# Designing a minibinder against bacterial RimP

The target is a bacterial ribosome maturation factor RimP N-terminal domain-containing protein.

Target sequence: MRINFKQKELIDELINTLIKKFPEVEFIDITESPEDSESLWINVTAPNDEDKEIELRAFASDKTTDILTDYGYHILVMPTRMRIPNCLLFGE

Starting binder sequence: SKEEEFYRYGKREIQAGARSMSVEELKEAYKILKEAEEYFEKKGDKYILKMIRINLKRAEKLLEKAQ

The predicted pose of the binder on its target:
Amino acid sequence: MRINFKQKELIDELINTLIKKFPEVEFIDITESPEDSESLWINVTAPNDEDKEIELRAFASDKTTDILTDYGYHILVMPTRMRIPNCLLFGE
Amino acid sequence: SKEEEFYRYGKREIQAGARSMSVEELKEAYKILKEAEEYFEKKGDKYILKMIRINLKRAEKLLEKAQ
């Protein structure tokens, strides 16, 4: 996986801002999209509260869309949520 | 299931926007998201609707920039 210096700066700032706004959220890792190696996923734990998860997704979408329009980097925040019957979390 | 379909619709919108982009690919993603919105409005699922609308807003912003 290749991340240039500007991408790393933007990603680090996004993660810091995200955790400051949503302190219950934990950073997991950064992976390439399985369908598009040019797209990066910032994997985080999802808030347990459904309304907080929606707030997080809206906030992250706004920030990553700005990064895409301003810099051309395709970055997505991917919360892991227990919407399936088993409790599956991608954790550290 | 319907949640898996919702997730797939989100991934399609992301893929269409991630690569620059035929405008036509973005329009197709937007159309799919609008269809999902109509379905879940009838079902009354407020959580999934909010998720779809986040992706619709992103697709609209990307289409505006592409045009």
């Amino acid at each position: 996986m290749r991340i240039n210096f500007k991408q790393k700066e933007l990603i680090d700032e996004l993660i810091n801002t995200l955790i400051k706004k949503f302190p219950e959220v934990e950073f997991i890792d950064i992976t390439e999209s399985p369908e598009d190696s040019e797209s990066l996923w910032i994997n985080v734990t999802a808030p347990n509260d459904e309304d907080k998860e929606i707030e997080l997704r809206a906030f992250a979408s706004d920030k990553t869309t700005d990064i895409l329009t301003d810099y051309g980097y395709h970055i997505l925040v991917m919360p892991t949520r227990m919407r399936i019957p088993n409790c599956l979390l991608f954790g550290e | 299931s319907k949640e898996e379909e919702f997730y797939r619709y989100g991934k399609r919108e992301i893929q269409a926007g991630a690569r620059s982009m035929s405008v036509e690919e973005l329009k197709e993603a937007y159309k799919i998201l609008k269809e999902a919105e109509e379905y879940f409005e009838k079902k009354g699922d407020k959580y999934i609707l909010k998720m779809i609308r986040i992706n619709l807003k992103r697709a609209e912003k990307l289409l505006e920039k592409a045009q």

Every structure and binding outcome described here comes from computation rather than measurement.

1. Y7→N in the binder is predicted to bind far worse than the starting design, which remains the baseline. Y7, in helix 1, has no steady contact with the target, yet the variant cannot be placed on the target reliably. The aromatic ring may support the binder's own fold, but the contacts offer no explanation.

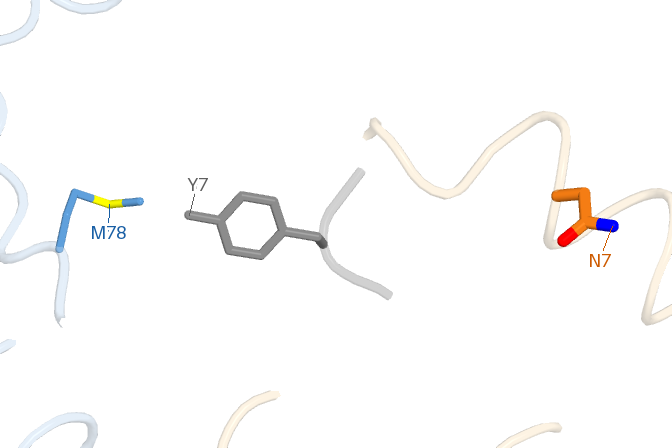
Y7→N overlaid on the baseline pose near target M78, with the old side chain gray, the new one orange and the target blue. In every panel, a dashed line is a polar contact in that particular model; the text goes by what most predictions agree on, which may be fewer bonds.

2. I48→N is predicted to improve binding and becomes the baseline. Neither side chain at this helix 4 position holds a contact with the target, but the binder shifts its pose, so the benefit is probably indirect.

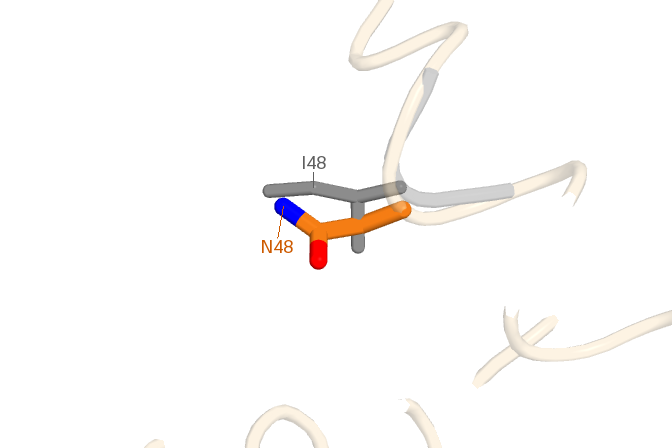
I48→N, with no target residue near enough to draw.

3. R19→T/I54→E is far inferior by the score and is dropped. In the baseline, binder R19 in helix 2 only grazes target H74, while binder I54 in helix 4 rests against target R57 and A58. The variant has no dependable pose, and this pair alone cannot tell us which substitution is responsible.

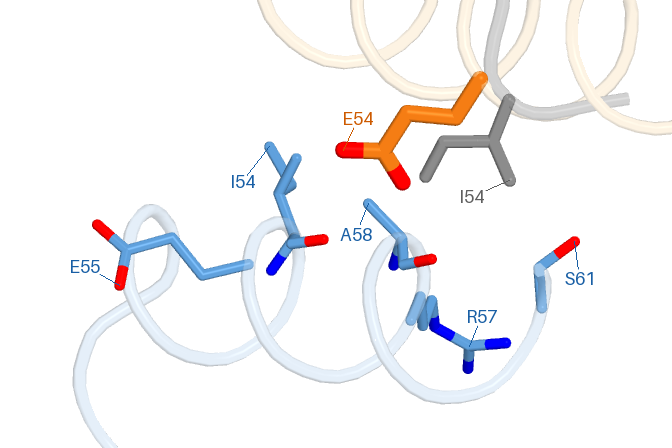
I54→E overlaid on the baseline pose, beside target I54, E55, R57, A58 and S61.

4. I54→E alone is predicted to impair binding severely, so it suffices to account for the previous loss. Again, no reliable complex emerges. Isoleucine suits the methyl group of target A58 and the hydrocarbon stem of target R57. Burying a carboxylate there is probably costly, despite the arginine's positive charge.

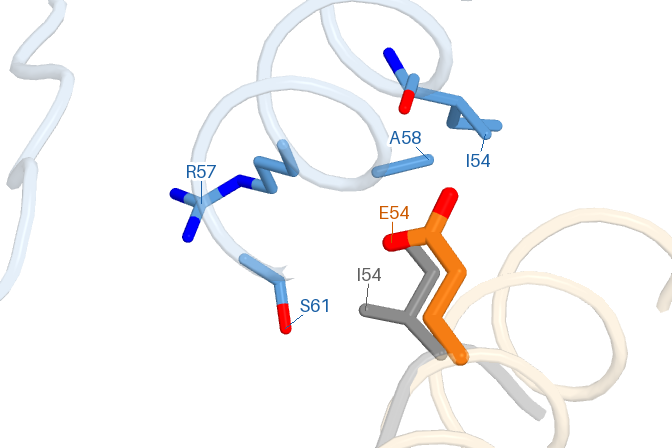
I54→E overlaid on the baseline pose, facing target I54, R57, A58 and S61.

5. R12→M/K50→V is predicted to bind far worse and is discarded. In helix 2, M12 loses the arginine's contact with target W41. In helix 4, V50 still meets target I54 but cannot form lysine's salt bridge to target D51. Binder K57 takes over from K61 in pairing with target D62, and binder L62 leaves target T65. The damage cannot be assigned to one substitution.

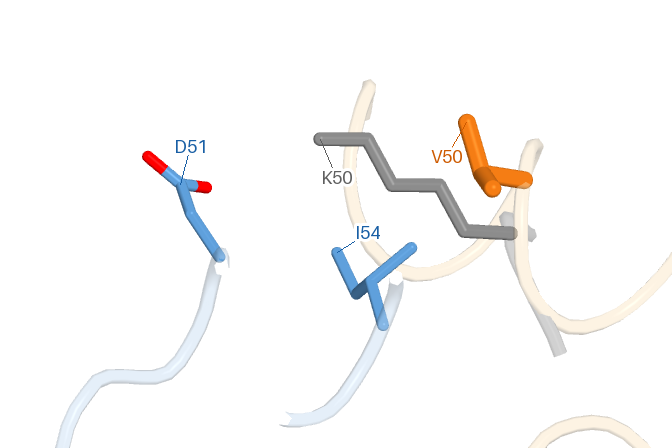
K50→V beside target D51 and I54.

6. S20→K/R58→Y is far inferior by the score, leaving the baseline unchanged. Binder S20 in helix 2 merely brushes target H74, whereas R58 in helix 4 lies against target T65 and hydrogen-bonds to it. A rigid ring may be unable to reproduce that interaction, but the variant's placement is uncertain and K20 could also contribute.

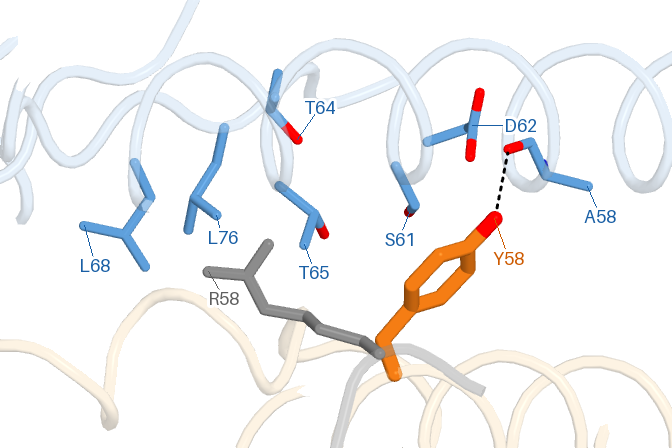
R58→Y among target S61, D62, T64, T65 and L68.

7. K50→W/K61→D is predicted to impair binding greatly and is not kept. Both helix 4 lysines form salt bridges in the baseline: K50 with target D51, and K61 with target D62 and D66. They also touch target I54 and T65, respectively. The new pose is unreliable, though repulsion between binder D61 and the target's aspartates is plausible, as is crowding by tryptophan.

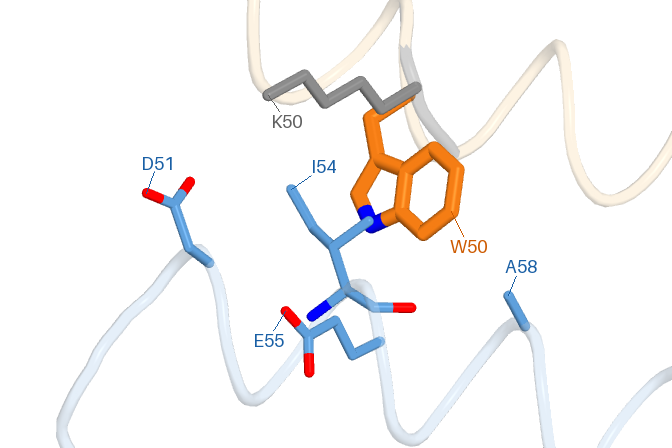
K50→W overlaid on the baseline pose, near target D51, I54, E55 and A58.

8. I54→F is predicted to bind far worse and is set aside. The isoleucine's fit against target R57 and A58 gives way to a complex that cannot be modelled with confidence. Phenylalanine is also hydrophobic, which suggests that size and shape matter here as well.

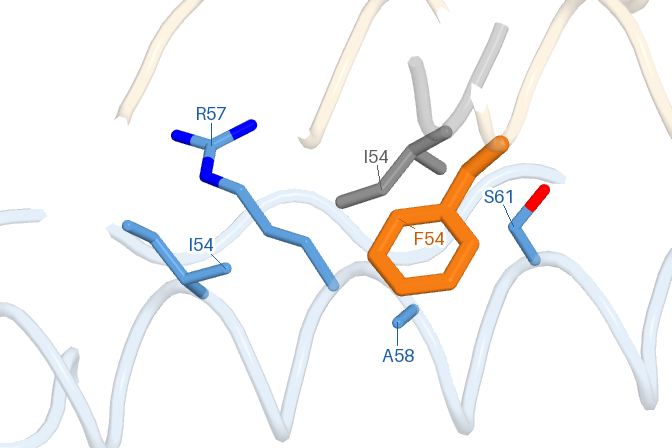
I54→F opposite target I54, R57, A58 and S61.

9. R12→F/Y47→W is superior by the score, and both substitutions enter the baseline. In helix 4, Y47 touches target E50 and I54 and hydrogen-bonds to target E53. W47 gives up that bond but lies against all of these residues. F12 loses the contact with target W41 and finds no steady replacement. The broader tryptophan ring is a plausible source of the gain, although it is not tested alone.

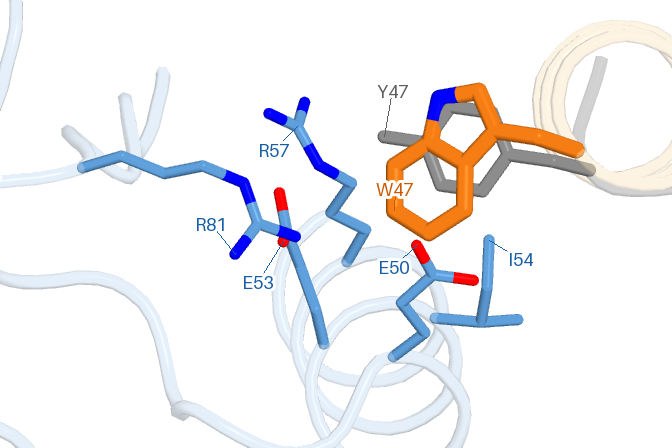
Y47→W with target E50, E53, I54, R57 and R81.

10. I54→L/R58→L is predicted to impair binding sharply, so the baseline stands. No trustworthy pose results. Leucine at 58 cannot supply arginine's side-chain hydrogen bond to target T65, and leucine at 54 moves the branch point of the side chain facing target R57 and A58. Either change could be responsible.

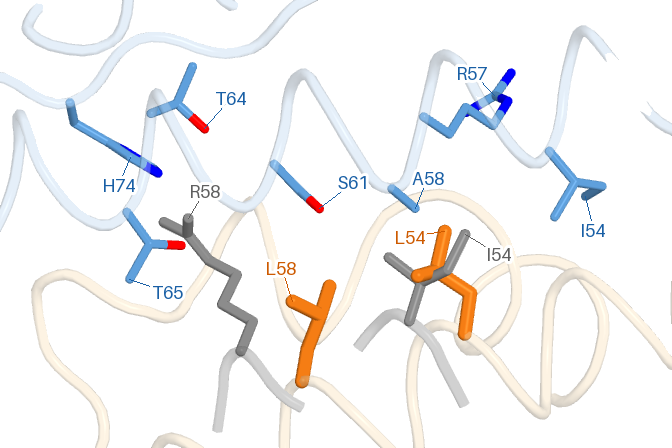
I54→L/R58→L near target R57, A58, S61, T64 and T65.

11. M51→L/L62→E is far inferior by the score and is dropped. In the baseline's helix 4, M51 sits against target I54 and R57, and L62 against target T65. The variant has no convincing placement. Leucine may lack methionine's reach, or glutamate may be unwelcome near the target's acidic residues.

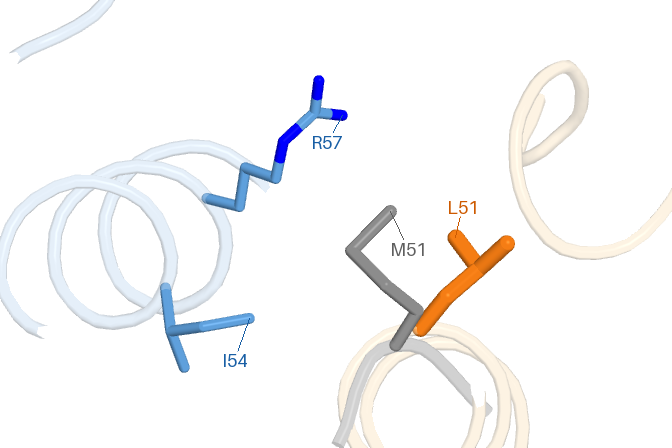
M51→L overlaid on the baseline pose, next to target I54 and R57.

12. F12→Y/K65→I is predicted to bind far worse and is not carried forward. Y12 reaches target M78, and I65 in helix 4 keeps lysine's contact with target T69. Binder R19 gains a backbone hydrogen bond with target H74, binder L62 moves from target T65 to L68, and binder K61 loses its salt bridge to target D62. These mixed changes give no clear cause, and new contacts evidently need not improve a prediction.

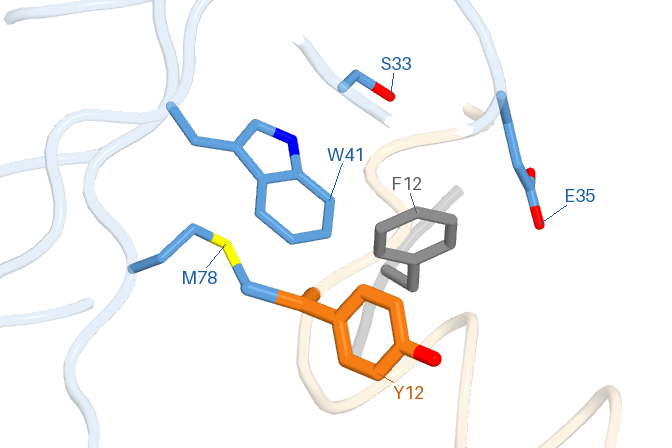
F12→Y near target S33, E35, W41 and M78.

13. A16→G is predicted to leave binding about the same, and the baseline keeps alanine. This helix 2 position trades a glancing contact with target H74 for one with target L76, while binder R19 comes against target D36. The methyl group appears to matter little.

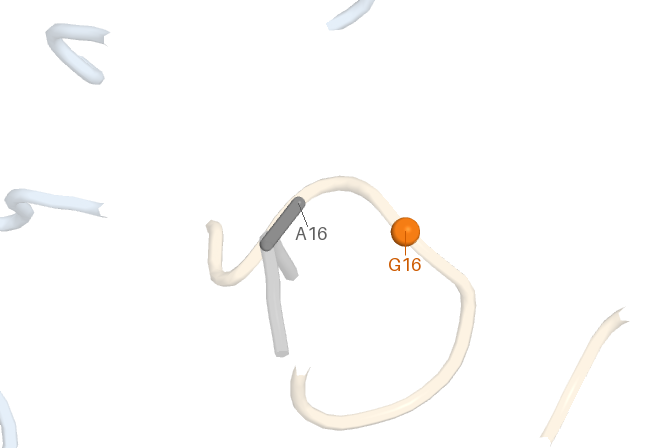
A16→G, with the earlier binder overlaid on the new pose and no target residue near enough to draw.

14. I54→Y is far inferior by the score and is discarded. As with phenylalanine, packing against target R57 and A58 gives way to an uncertain pose. Together with the glutamate result, this suggests that the site needs a compact, nonpolar side chain.

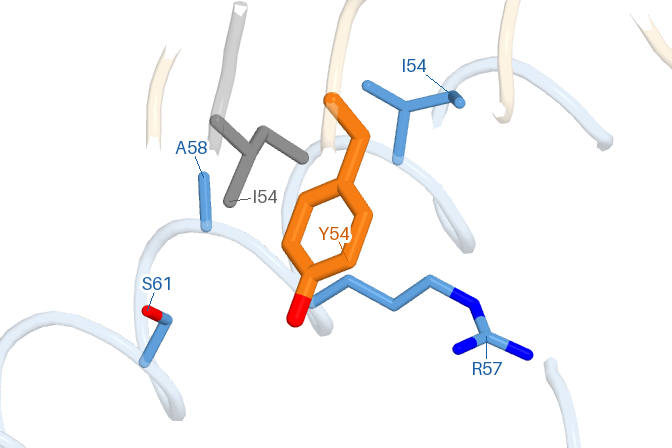
I54→Y facing target I54, R57, A58 and S61.

15. F12→N/K43→M is predicted to impair binding severely, and neither substitution is kept. Position 12 in helix 2 and position 43 in helix 3 lack steady target contacts both before and after, so the contacts do not explain the loss.

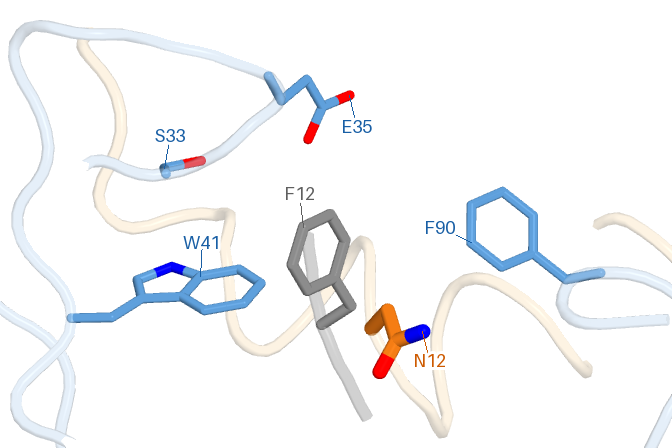
F12→N near target S33, E35, W41 and F90.

16. K50→A is predicted to bind better and becomes the baseline. Alanine still touches target I54, and binder K46 takes over the salt bridge to target D51. Binder W47 gains contact with target R57, while binder M51 loses contact with target I54. A small residue may let this end of the helix settle more favorably. The earlier valine and tryptophan results fit that idea, but each came with a second substitution.

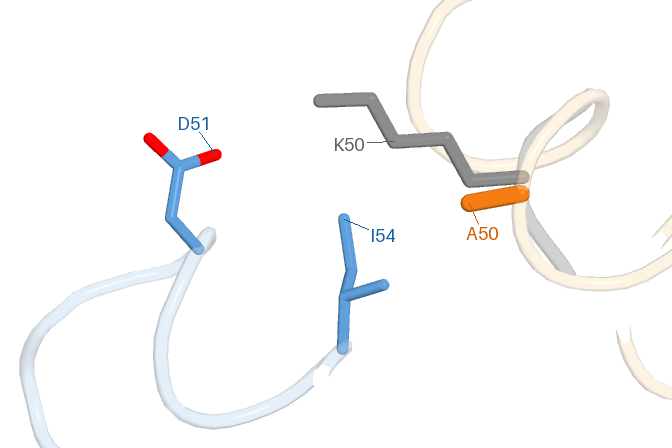
K50→A beside target D51 and I54.

17. I14→F/A18→M is predicted to improve binding, and the pair joins the baseline. Neither new helix 2 residue holds a target contact, and the contact of binder I14 with target L76 disappears. However, binder F12 now meets target W41 and V77, and binder R19 reaches target L68. The pair may work indirectly, by adjusting how helix 2 faces the target.

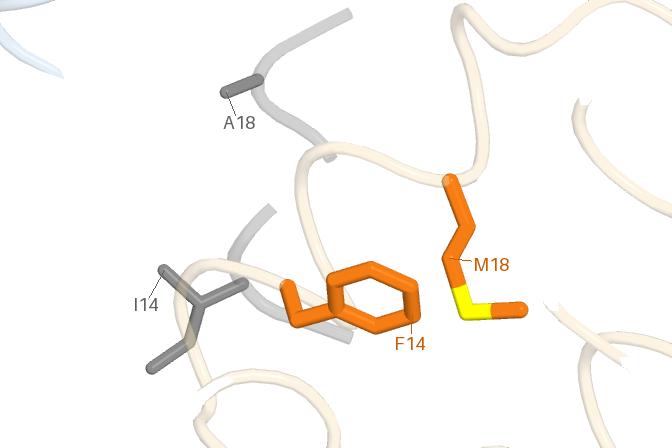
I14→F/A18→M, with the earlier binder overlaid on the new pose and no target residue near enough to draw.

18. K65→T is about equal by the score, so lysine stays. Threonine preserves the contact with target T69, while binder K61 loses a hydrogen bond to the backbone of target D62. A positive charge at binder position 65 appears dispensable.

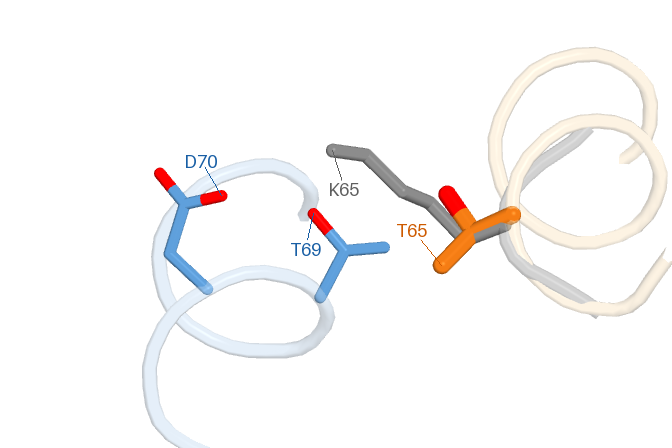
K65→T beside target T69 and D70.

The best design is variant 17, which carries R12→F/I14→F/A18→M/Y47→W/I48→N/K50→A. It is predicted to bind far better than the starting design, and its interface is modelled with confidence.

Final binder sequence: SKEEEFYRYGKFEFQAGMRSMSVEELKEAYKILKEAEEYFEKKGDKWNLAMIRINLKRAEKLLEKAQ

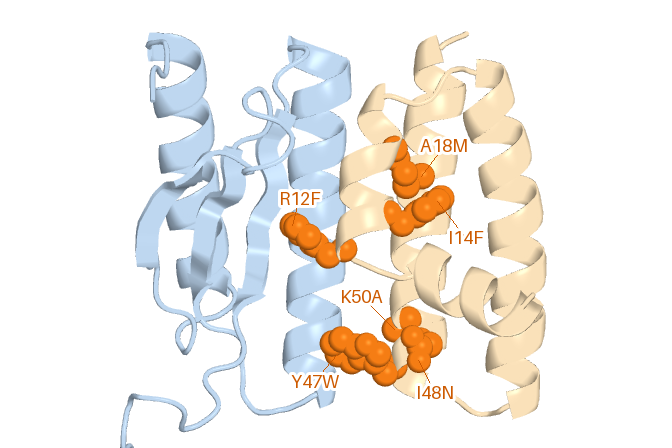
The final complex, with the target pale blue, the binder pale orange and side chains that differ from the start shown as orange spheres.

The predictions favor a binder that lays helix 4 along the target's helical surface from E50 to T69. At the center, binder position 54 is best left as isoleucine, against target R57 and A58. Nearby, the favored binder has a broad aromatic W47 over target E50, E53, I54 and R57, a small A50 against target I54, and a flexible M51 against target R57. Farther along, nonpolar binder L62 meets target T65 and L68.

Around this packing, positive side chains complement an acidic target. Binder K46 pairs with target D51, K57 with target D62, K61 with target D62 and D66, and R19 with target D36 and E38. Binder R58 and Q15 hydrogen-bond to target T65 and S61, respectively. Helix 2 adds a hydrophobic patch, with F12 on the target's strand residues W41, L76, V77 and M78.

The clearest thing to avoid is an acidic or aromatic residue at binder position 54. Acidic residues at binder 61 or 62, and replacements for R58 or F12, also look unfavorable, though that evidence comes only from paired substitutions. Glycine at 16 and threonine at 65 are tolerated. Finally, the predictions favor binder Y7, N48 and the F14/M18 pair, so a residue without a steady target contact should not be assumed free to change.